Side-chain chemistry at a minibinder interface with a nuclear transport factor 2 family protein

A binder at this site has to satisfy two kinds of chemistry at once. The target, a nuclear transport factor 2 family protein from Pseudomonadota, presents aromatic rings, prolines and a methionine close to the charged tips of lysine and arginine, so covering its nonpolar surface means also accommodating groups that prefer water. All structures and outcomes described here are computed predictions of the interface, not measurements.

The target sequence is: MQTIKRNILFLLGLVFVSQLSFADELKQQVWDTELAFAKSMQQRDLAAFSQFIDEEAIFFNGEDTLTGKTQIVAYWQRFFKGEVAPFSWQPQLVVVLDSGNLAHSSGPVMAPNGKAFMQFNSVWRRNPDGHWRIVFDKGAPLPPATDS

The starting minibinder, 66 residues long, is: MSLREFLFRMRMGLIDLIGDTDMAIEEEEESEDPNEETIERLRNLLEELEQMFFNVIDFAEEQQQQ

Co-folded model of the target and the binder:
């Protein structure tokens, strides 16, 4: 009786620790994926940029949408043409759904002079192979400055 | 439209126009017989757009600090 109860408590503790480690790992994966996505633009590498985009992704473009990877890449190539990227971004917050299959990342978008001018919001979906691809992208105004 | 919304739309639109102008420059440079005067004028427009973009960013930042 007591040996069985001790083994059950030990197994429950291992499962709990494993779940916390897996959640932190997924958060780090999405964080690193967003960084690599942003880096592809700084490297002027449209092909690398394209590989992060889900085939059915939707990017918001003001009142319109870019629907599907082909439309997104065709539109975004304009930002890869100059020698200097017209903007940059980095993650500031990443959250992963409990399921581990969807995540949201957000952070500042900066002008070439380093000043933030908007916020990005990305939704990432985890493929069966474990890779993350962006399925939604939408810009928003920066949060109020009073949060400093 | 509020001033905050207007300044946000300005930033979004200027980024798109900067990208469009970069594409126009590349298209002329890669053409069969590039026109150097056209390229120069497009580069001048790009510089003006970038300056306007920085000015709008500053204006928006000033509004949030009030």
């Amino acid at each position: 009786m007591q040996t069985i109860k001790r083994n059950i408590l030990f197994l429950l503790g291992l499962v709990f620790v494993s779940q916390l480690s897996f959640a932190d790992e997924l958060k780090q994966q999405v964080w690193d994926t967003e960084l690599a996505f942003a880096k592809s633009m700084q490297q002027r590498d449209l092909a690398a940029f394209s590989q992060f985009i889900d085939e059915e992704a939707i990017f918001f473009n003001g009142e319109d949408t870019l629907t599907g990877k082909t439309q997104i890449v065709a539109y975004w190539q304009r930002f890869f043409k100059g020698e200097v990227a017209p903007f940059s971004w980095q993650p500031q917050l990443v959250v992963v759904l409990d399921s581990g299959n969807l995540a949201h990342s957000s952070g500042p978008v900066m002008a070439p002079n380093g000043k933030a001018f908007m916020q990005f919001n990305s939704v990432w979906r985890r493929n069966p192979d474990g890779h993350w691809r962006i399925v939604f992208d939408k810009g928003a105004p920066l949060p109020p400055a009073t949060d400093s | 439209m509020s001033l905050r919304e207007f300044l946000f739309r300005m930033r979004m639109g200027l980024i798109d126009l900067i990208g469009d102008t970069d594409m126009a420059i590349e298209e002329e440079e890669e053409s069969e017989d590039p026109n150097e005067e056209t390229i120069e004028r497009l580069r001048n427009l790009l510089e003006e757009l970038e300056q306007m973009f920085f000015n709008v960013i500053d204006f928006a930042e000033e509004q949030q600090q009030q």

The binder meets the target with two helices. The first runs from the target's Met118 and Pro141, across Phe117, to Arg78 and Lys81; the second lies along the target's loop from Ala111 to Lys115. Each trial alters the binder and is compared with the working design, the best found up to that point.

The first trial is Ile18Phe/Ile57Leu. Ile18 grazes the target's Pro86, and Ile57 rests against its Lys115 and Phe117. Predicted binding deteriorates sharply, and no reliable bound arrangement emerges. The added ring may crowd the interface, or leucine's different branching may fit poorly.

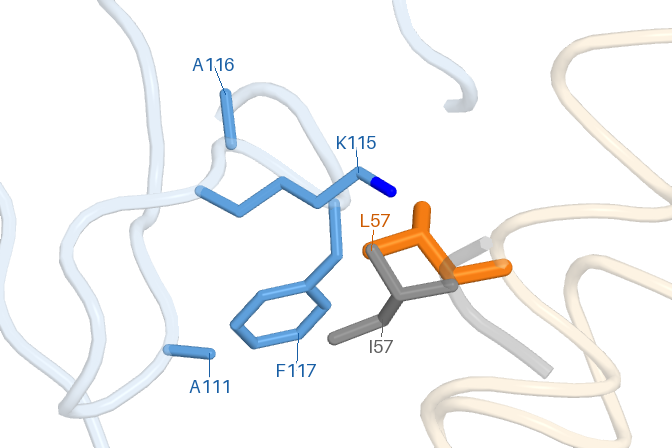
Ile57Leu beside the target's Lys115 and Phe117, with the old side chain in gray, the new one in orange and target residues in blue. These views use one predicted model apiece and draw its polar contacts as dashes; the text counts only contacts that most of the models share.

In Gly19His/Glu26Val, the glycine lies just within reach of the target's Arg78 and Phe79, while the glutamate leans on its Lys81 and forms a salt bridge with it. The computed verdict is strongly unfavorable, with no trustworthy placement of the binder. Histidine needs room that glycine does not, and valine cannot pair with lysine; either could be responsible.

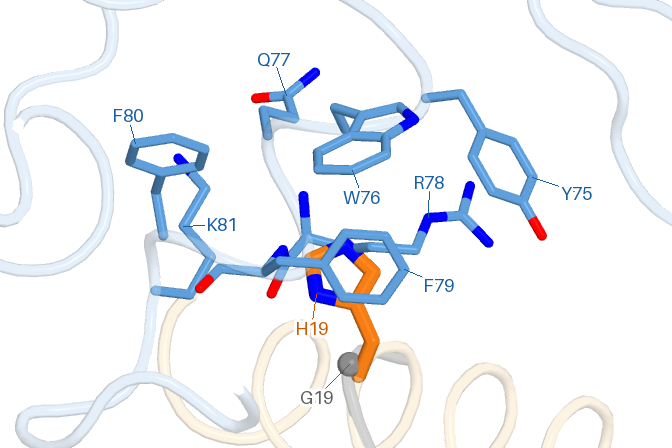
Gly19His laid onto the earlier pose, near the target's Tyr75, Arg78 and Phe79.

Phe8Met/Asp20Lys replaces a ring lying on the target's Met118, Ala140 and Pro141, and an acid paired with its Arg78. The variant ranks far below the working design in predicted binding, and its position is uncertain. Lysine would set a positive charge against arginine, a plausible penalty, though the methionine is not tested separately.

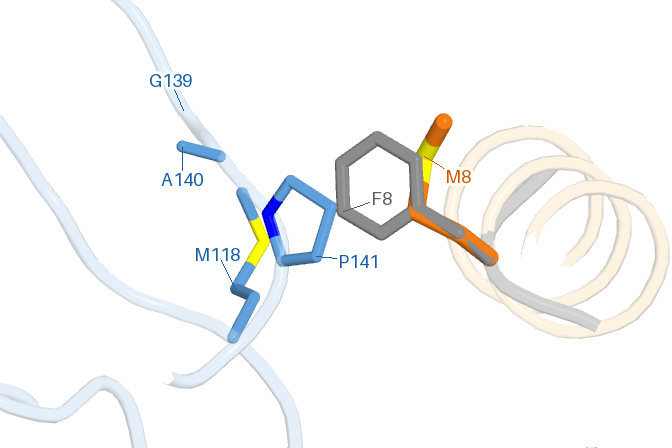
Phe8Met laid onto the earlier pose, beside the target's Met118, Ala140 and Pro141.

Arg9Lys/Glu26Lys alters a slight contact with the target's Glu63 and the salt bridge to its Lys81. Modelled binding falls steeply. The binder shifts: Lys26 pairs with the target's Glu83, Asp16 gains a bridge to its Arg78, and Lys9 has no lasting partner. Phe8 leaves the target's Ala140 and Pro141 for Asn61 and Gly62, and Arg11 loses its hydrogen bond to the target's Phe117 backbone. The charge reversal may draw the helix into a poorer position.

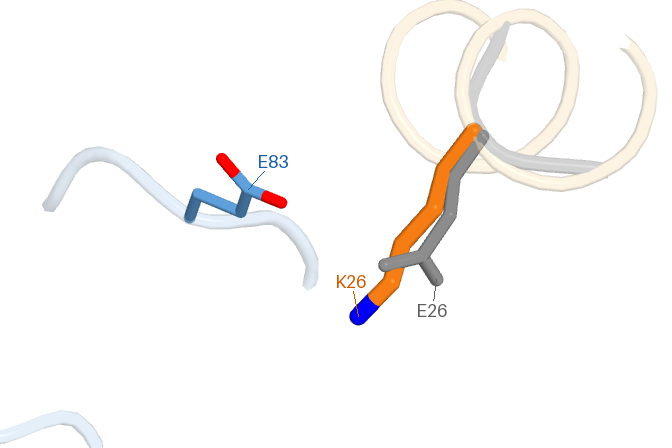
Glu26Lys and the target's Glu83, with the old binder laid onto the new pose.

Arg9Phe/Ile15Glu changes the same arginine along with an isoleucine nestled among the target's Phe79, Pro86, Phe87 and Phe117. The prediction is strongly unfavorable and yields no dependable complex. Burying a carboxylate among these rings would cost it its hydration, which seems the likelier difficulty.

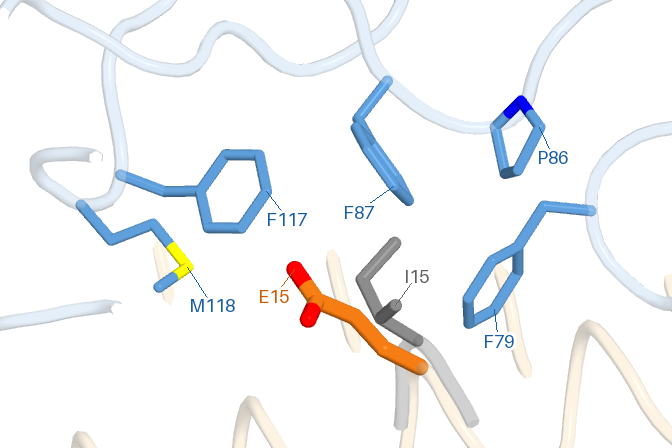
Ile15Glu laid onto the earlier pose, among the target's Phe79, Pro86, Phe87 and Phe117.

In Asp16Thr/Gln64Ala, the aspartate hydrogen-bonds to the target's Tyr75, and the glutamine brushes its Leu142, Pro143 and Ala145. The variant ranks about level in predicted binding and is not adopted. Threonine keeps the hydrogen bond, while alanine makes no persistent contact. Neither the charge at 16 nor the glutamine's light touch appears essential.

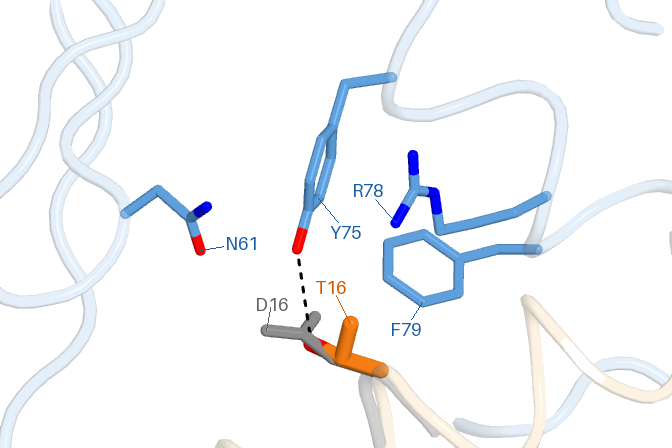
Asp16Thr near the target's Tyr75, Arg78 and Phe79.

Ile15Leu/Glu50Tyr changes the isoleucine in the target's aromatic cluster and a glutamate with no regular partner. Predicted binding improves, and both replacements enter the working design. Leu15 keeps the target's Phe87 and Phe117 but draws back from Phe79 and Pro86, while Tyr50 settles against Pro86 and Pro112. Aromatic faces associate well with proline rings, so this new coverage may explain the gain, although the two contributions cannot be separated.

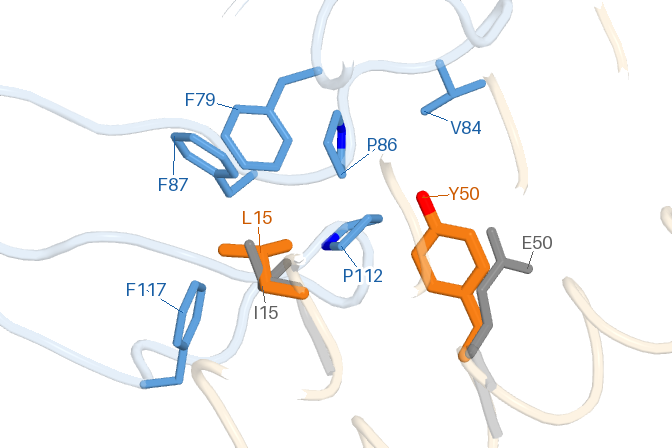
Ile15Leu and Glu50Tyr among the target's Pro86, Phe87, Pro112 and Phe117.

Gly19Glu/Phe53Trp alters the glycine beside the target's Arg78 and Phe79, and a ring contacting its Ala111 and Phe117. The computed effect is strongly unfavorable, and the binder finds no convincing position. Even an acid that might pair with the arginine could be too bulky at 19, though the indole adds volume as well.

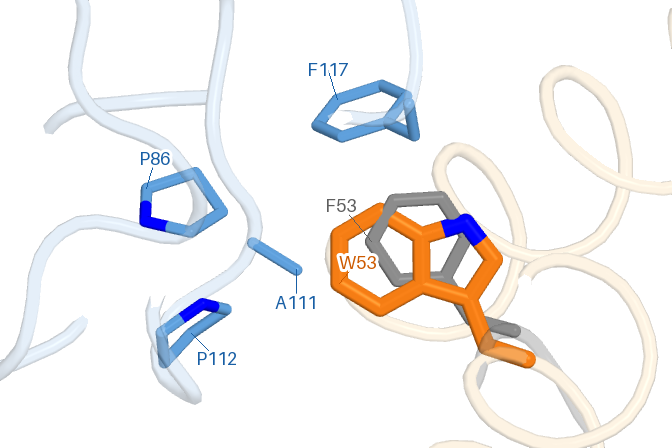
Phe53Trp near the target's Ala111, Pro112 and Phe117.

Glu27Asp/Phe54Asp involves a glutamate that makes no sustained contact and a ring covering the target's Ala111, Pro112 and Asn113. The variant ranks lower in predicted binding. Asp27 remains unengaged, and Asp54 only skims the target's Asn113. A short, charged side chain probably leaves the nonpolar part of this loop uncovered.

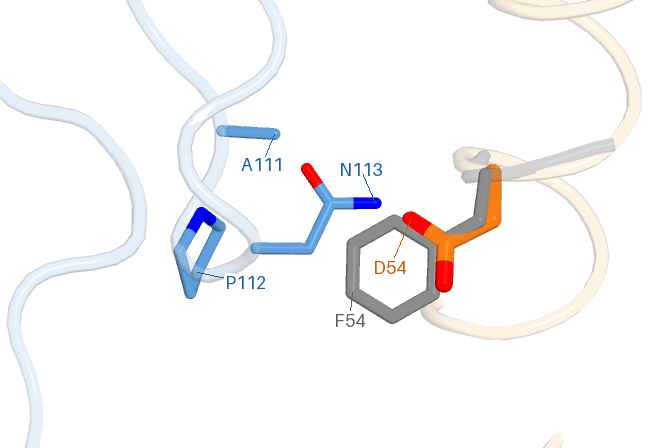
Phe54Asp beside the target's Ala111, Pro112 and Asn113.

Glu26Asp/Asp58Glu exchanges the acids that pair with the target's Lys81 and Lys115, respectively. Modelled binding holds steady, and the working design stays unchanged. Asp26 preserves both the packing and the salt bridge, whereas Glu58 loses its partner. This suggests that either acid serves at 26 and that the bridge from 58 is dispensable.

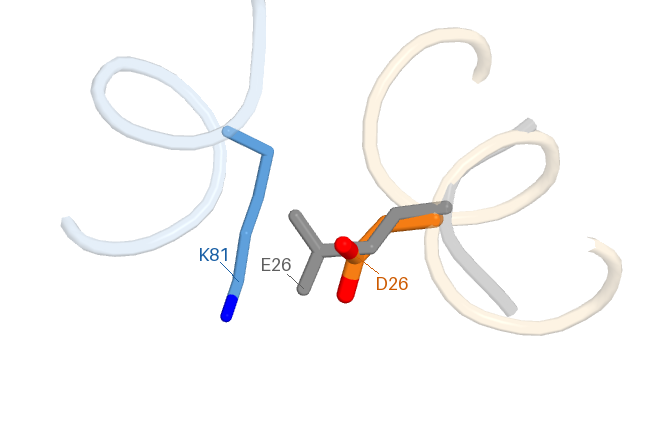
Glu26Asp beside the target's Lys81.

Ile57Val/Asp58Leu changes both the isoleucine on the target's Lys115 and Phe117 and the neighboring acid bridged to that lysine. The prediction is strongly unfavorable. Val57 retains only the target's Phe117, and Leu58 makes no stable contact. A distant salt bridge, which the working design now forms between Arg9 and the target's Glu63, also disappears. Losing packing and charge pairing together may loosen the hold on the lysine.

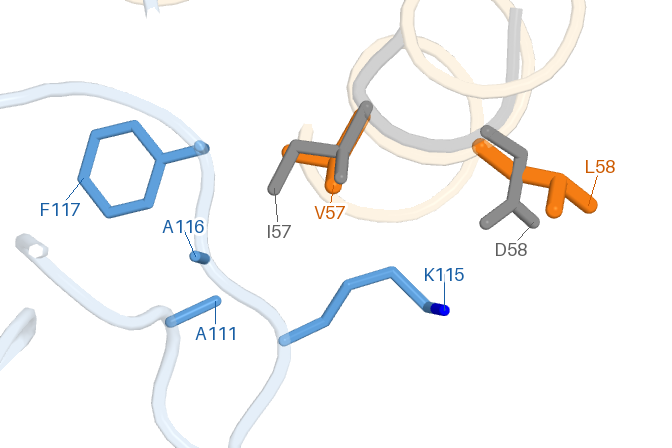
Ile57Val and Asp58Leu near the target's Lys115 and Phe117.

Tyr50Pro/Asp58Glu replaces the ring on the target's Pro86 and Pro112, and again the acid paired with its Lys115. The variant ranks far lower in predicted binding. Pro50 is out of steady contact, and Glu58 scarcely reaches the lysine. Since Glu58 was tolerated earlier, proline is the likelier cause: it removes the aromatic surface and, lacking an amide hydrogen, may disturb the helix.

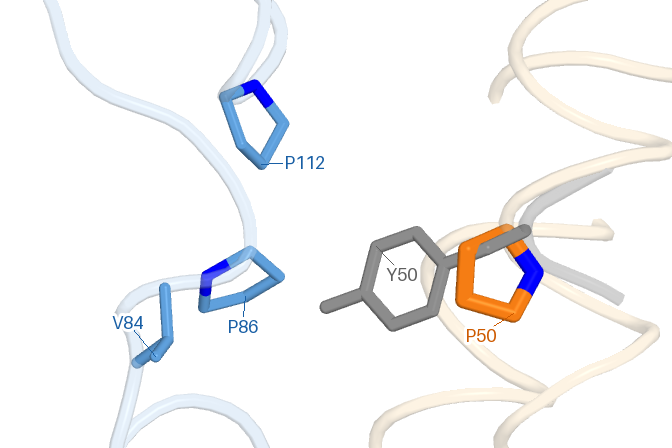
Tyr50Pro near the target's Val84, Pro86 and Pro112.

Glu26Tyr/Ile57Val revisits the acid paired with the target's Lys81 and the isoleucine on its Lys115 and Phe117. Predicted binding deteriorates greatly. Tyr26 lies against Lys81 without a salt bridge, Val57 keeps both of the isoleucine's partners, and the binder's Arg9 again parts from the target's Glu63. The lost charge pairs and valine's smaller volume may all contribute.

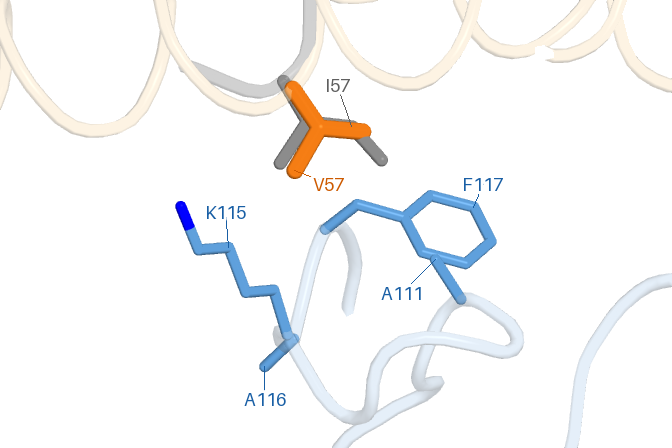
Ile57Val beside the target's Lys115 and Phe117.

In Arg11Ile/Asp16Val, the arginine lies against the target's Phe117 and hydrogen-bonds to its backbone, while the aspartate bonds to its Tyr75. The computed verdict is favorable, and both replacements are carried forward. Ile11 keeps the contact with Phe117, and Val16 lightly touches the target's Tyr75, Arg78 and Phe79. Both hydrogen bonds are gone, so the contacts alone do not explain the gain. Perhaps uncharged side chains are cheaper to remove from water beside these rings.

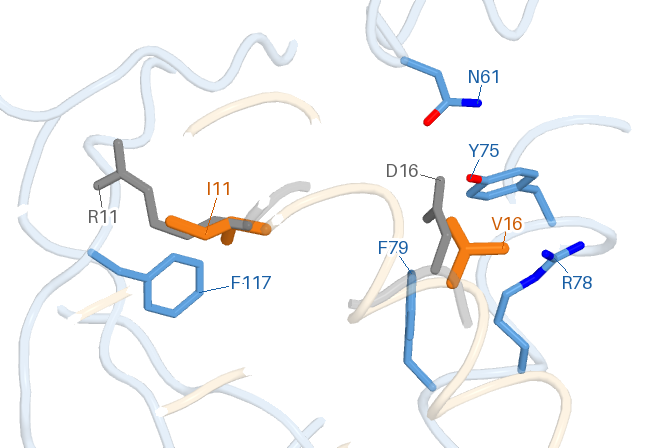
Asp16Val and Arg11Ile near the target's Tyr75, Arg78, Phe79 and Phe117.

Met23Gln/Phe54Tyr alters a methionine spanning the target's Arg78 and Lys81, and the ring on its Ala111, Pro112 and Asn113. The variant ranks about equally in predicted binding and is set aside. Gln23 keeps Lys81, Tyr54 keeps Ala111 and Asn113, and the binder's Val16 moves against the target's Arg78. Similar side-chain sizes, and perhaps this compensation, seem to preserve the fit.

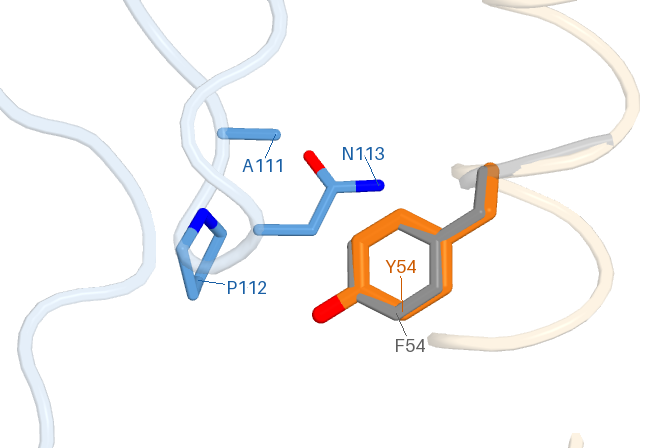
Phe54Tyr beside the target's Ala111, Pro112 and Asn113.

Ile18Ala/Met23Val shortens a residue at the edge of the target's Pro86 and the methionine across its Arg78 and Lys81. Modelled binding drops heavily. Ala18 has no consistent contact, Val23 reaches only Arg78, and the binder's Tyr50 loses the target's Pro112. That indirect loss hints that Ile18 supports the binder's own packing, though valine's shorter reach may matter too.

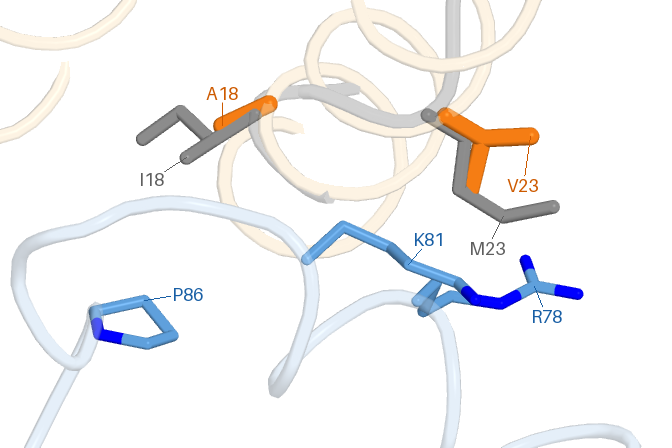
Met23Val and Ile18Ala near the target's Arg78, Lys81 and Pro86.

Gly19Trp/Phe53Tyr returns to the glycine facing the target's Arg78 and Phe79 and the ring on its Ala111 and Phe117. The prediction is strongly unfavorable, without a credible bound structure. Every larger residue at 19 has accompanied this result, suggesting that the helix passes too close to the target for such side chains. An effect of the tyrosine hydroxyl cannot be excluded.

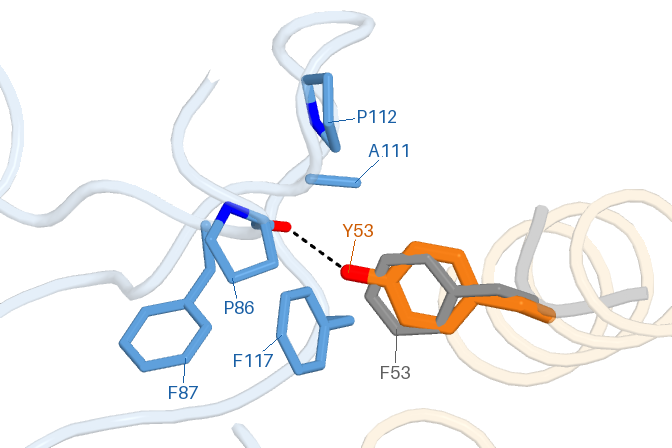
Phe53Tyr near the target's Pro86, Ala111 and Phe117.

Arg9Gln/Met12Gln replaces the arginine bridged to the target's Glu63 and a methionine resting on its Met118. The variant ranks about the same in predicted binding and is not retained. Gln9 has no steady partner, and Gln12 only brushes the target's Gly62 and Met118. Both original contacts appear to be secondary, so the loss of the Arg9 bridge probably does not account for the declines in the two Ile57Val trials.

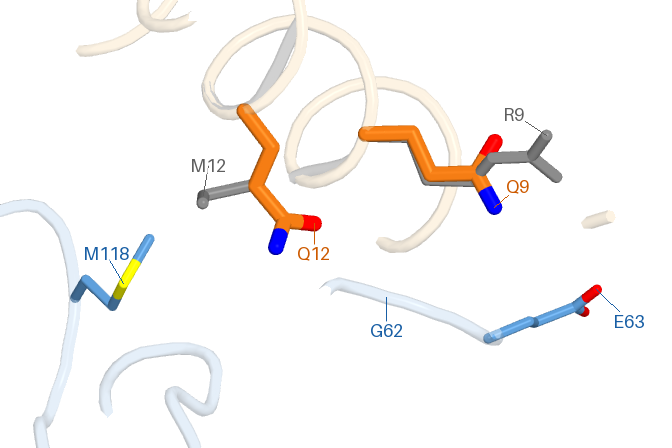
Met12Gln and Arg9Gln near the target's Gly62, Glu63 and Met118.

Phe8Met/Phe53Trp changes the ring on the target's Met118, Ala140 and Pro141 and the ring on its Ala111 and Phe117. Predicted binding is essentially unchanged, and the working design stands. Met8 keeps only Pro141, Trp53 adds the target's Pro112, and the binder's Leu15 gains the target's Phe79 and Pro86. These gains may offset the losses. Tolerance of both replacements here points to Asp20Lys and Gly19Glu as the likelier causes of the earlier declines, although the surrounding sequence has since changed.

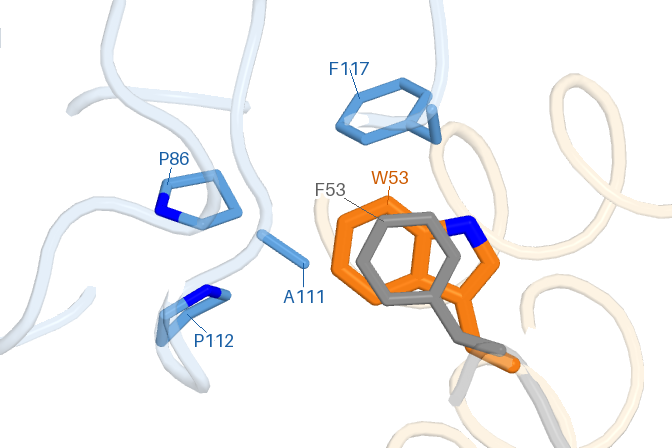
Phe53Trp beside the target's Pro86, Ala111, Pro112 and Phe117.

The best design overall carries Arg11Ile/Ile15Leu/Asp16Val/Glu50Tyr. Its predicted binding is far better than that of the starting design, and its interface is modelled with confidence, including a hydrogen bond from Gln64 to the backbone of the target's Leu142.

Its sequence is: MSLREFLFRMIMGLLVLIGDTDMAIEEEEESEDPNEETIERLRNLLEELYQMFFNVIDFAEEQQQQ

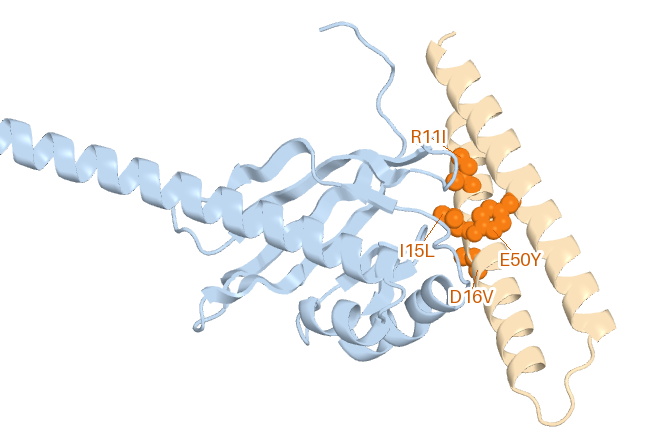
The whole final complex, with the target in pale blue, the binder in pale orange and the side chains that differ from the start as orange spheres.

The predictions favor a nonpolar center built around the target's Phe117 and the neighboring Phe87, Pro86 and Pro112. In the binder, this means aliphatic side chains at 11 and 15, isoleucine at 57, and aromatic rings at 50, 53 and 54, along with an uncharged valine at 16 and a retained isoleucine at 18. Around that center, they favor acids at binder positions 20 and 26, facing the target's Arg78 and Lys81, a long side chain at 23 and glycine at 19. Asp58 and Glu61 pair with the target's Lys115, although the bridge from 58 appears expendable, and binder positions 8, 9, 12 and 64 allow some variation.

Because the replacements were made in pairs, these assignments remain inferences. The computed results argue against bulk at binder position 19, acids at 15 or 54, positive charge at 20 or 26, proline at 50, and smaller side chains at 18 or 57. This target appears to favor a binder that covers its rings closely and reserves negative charge for the basic residues around them.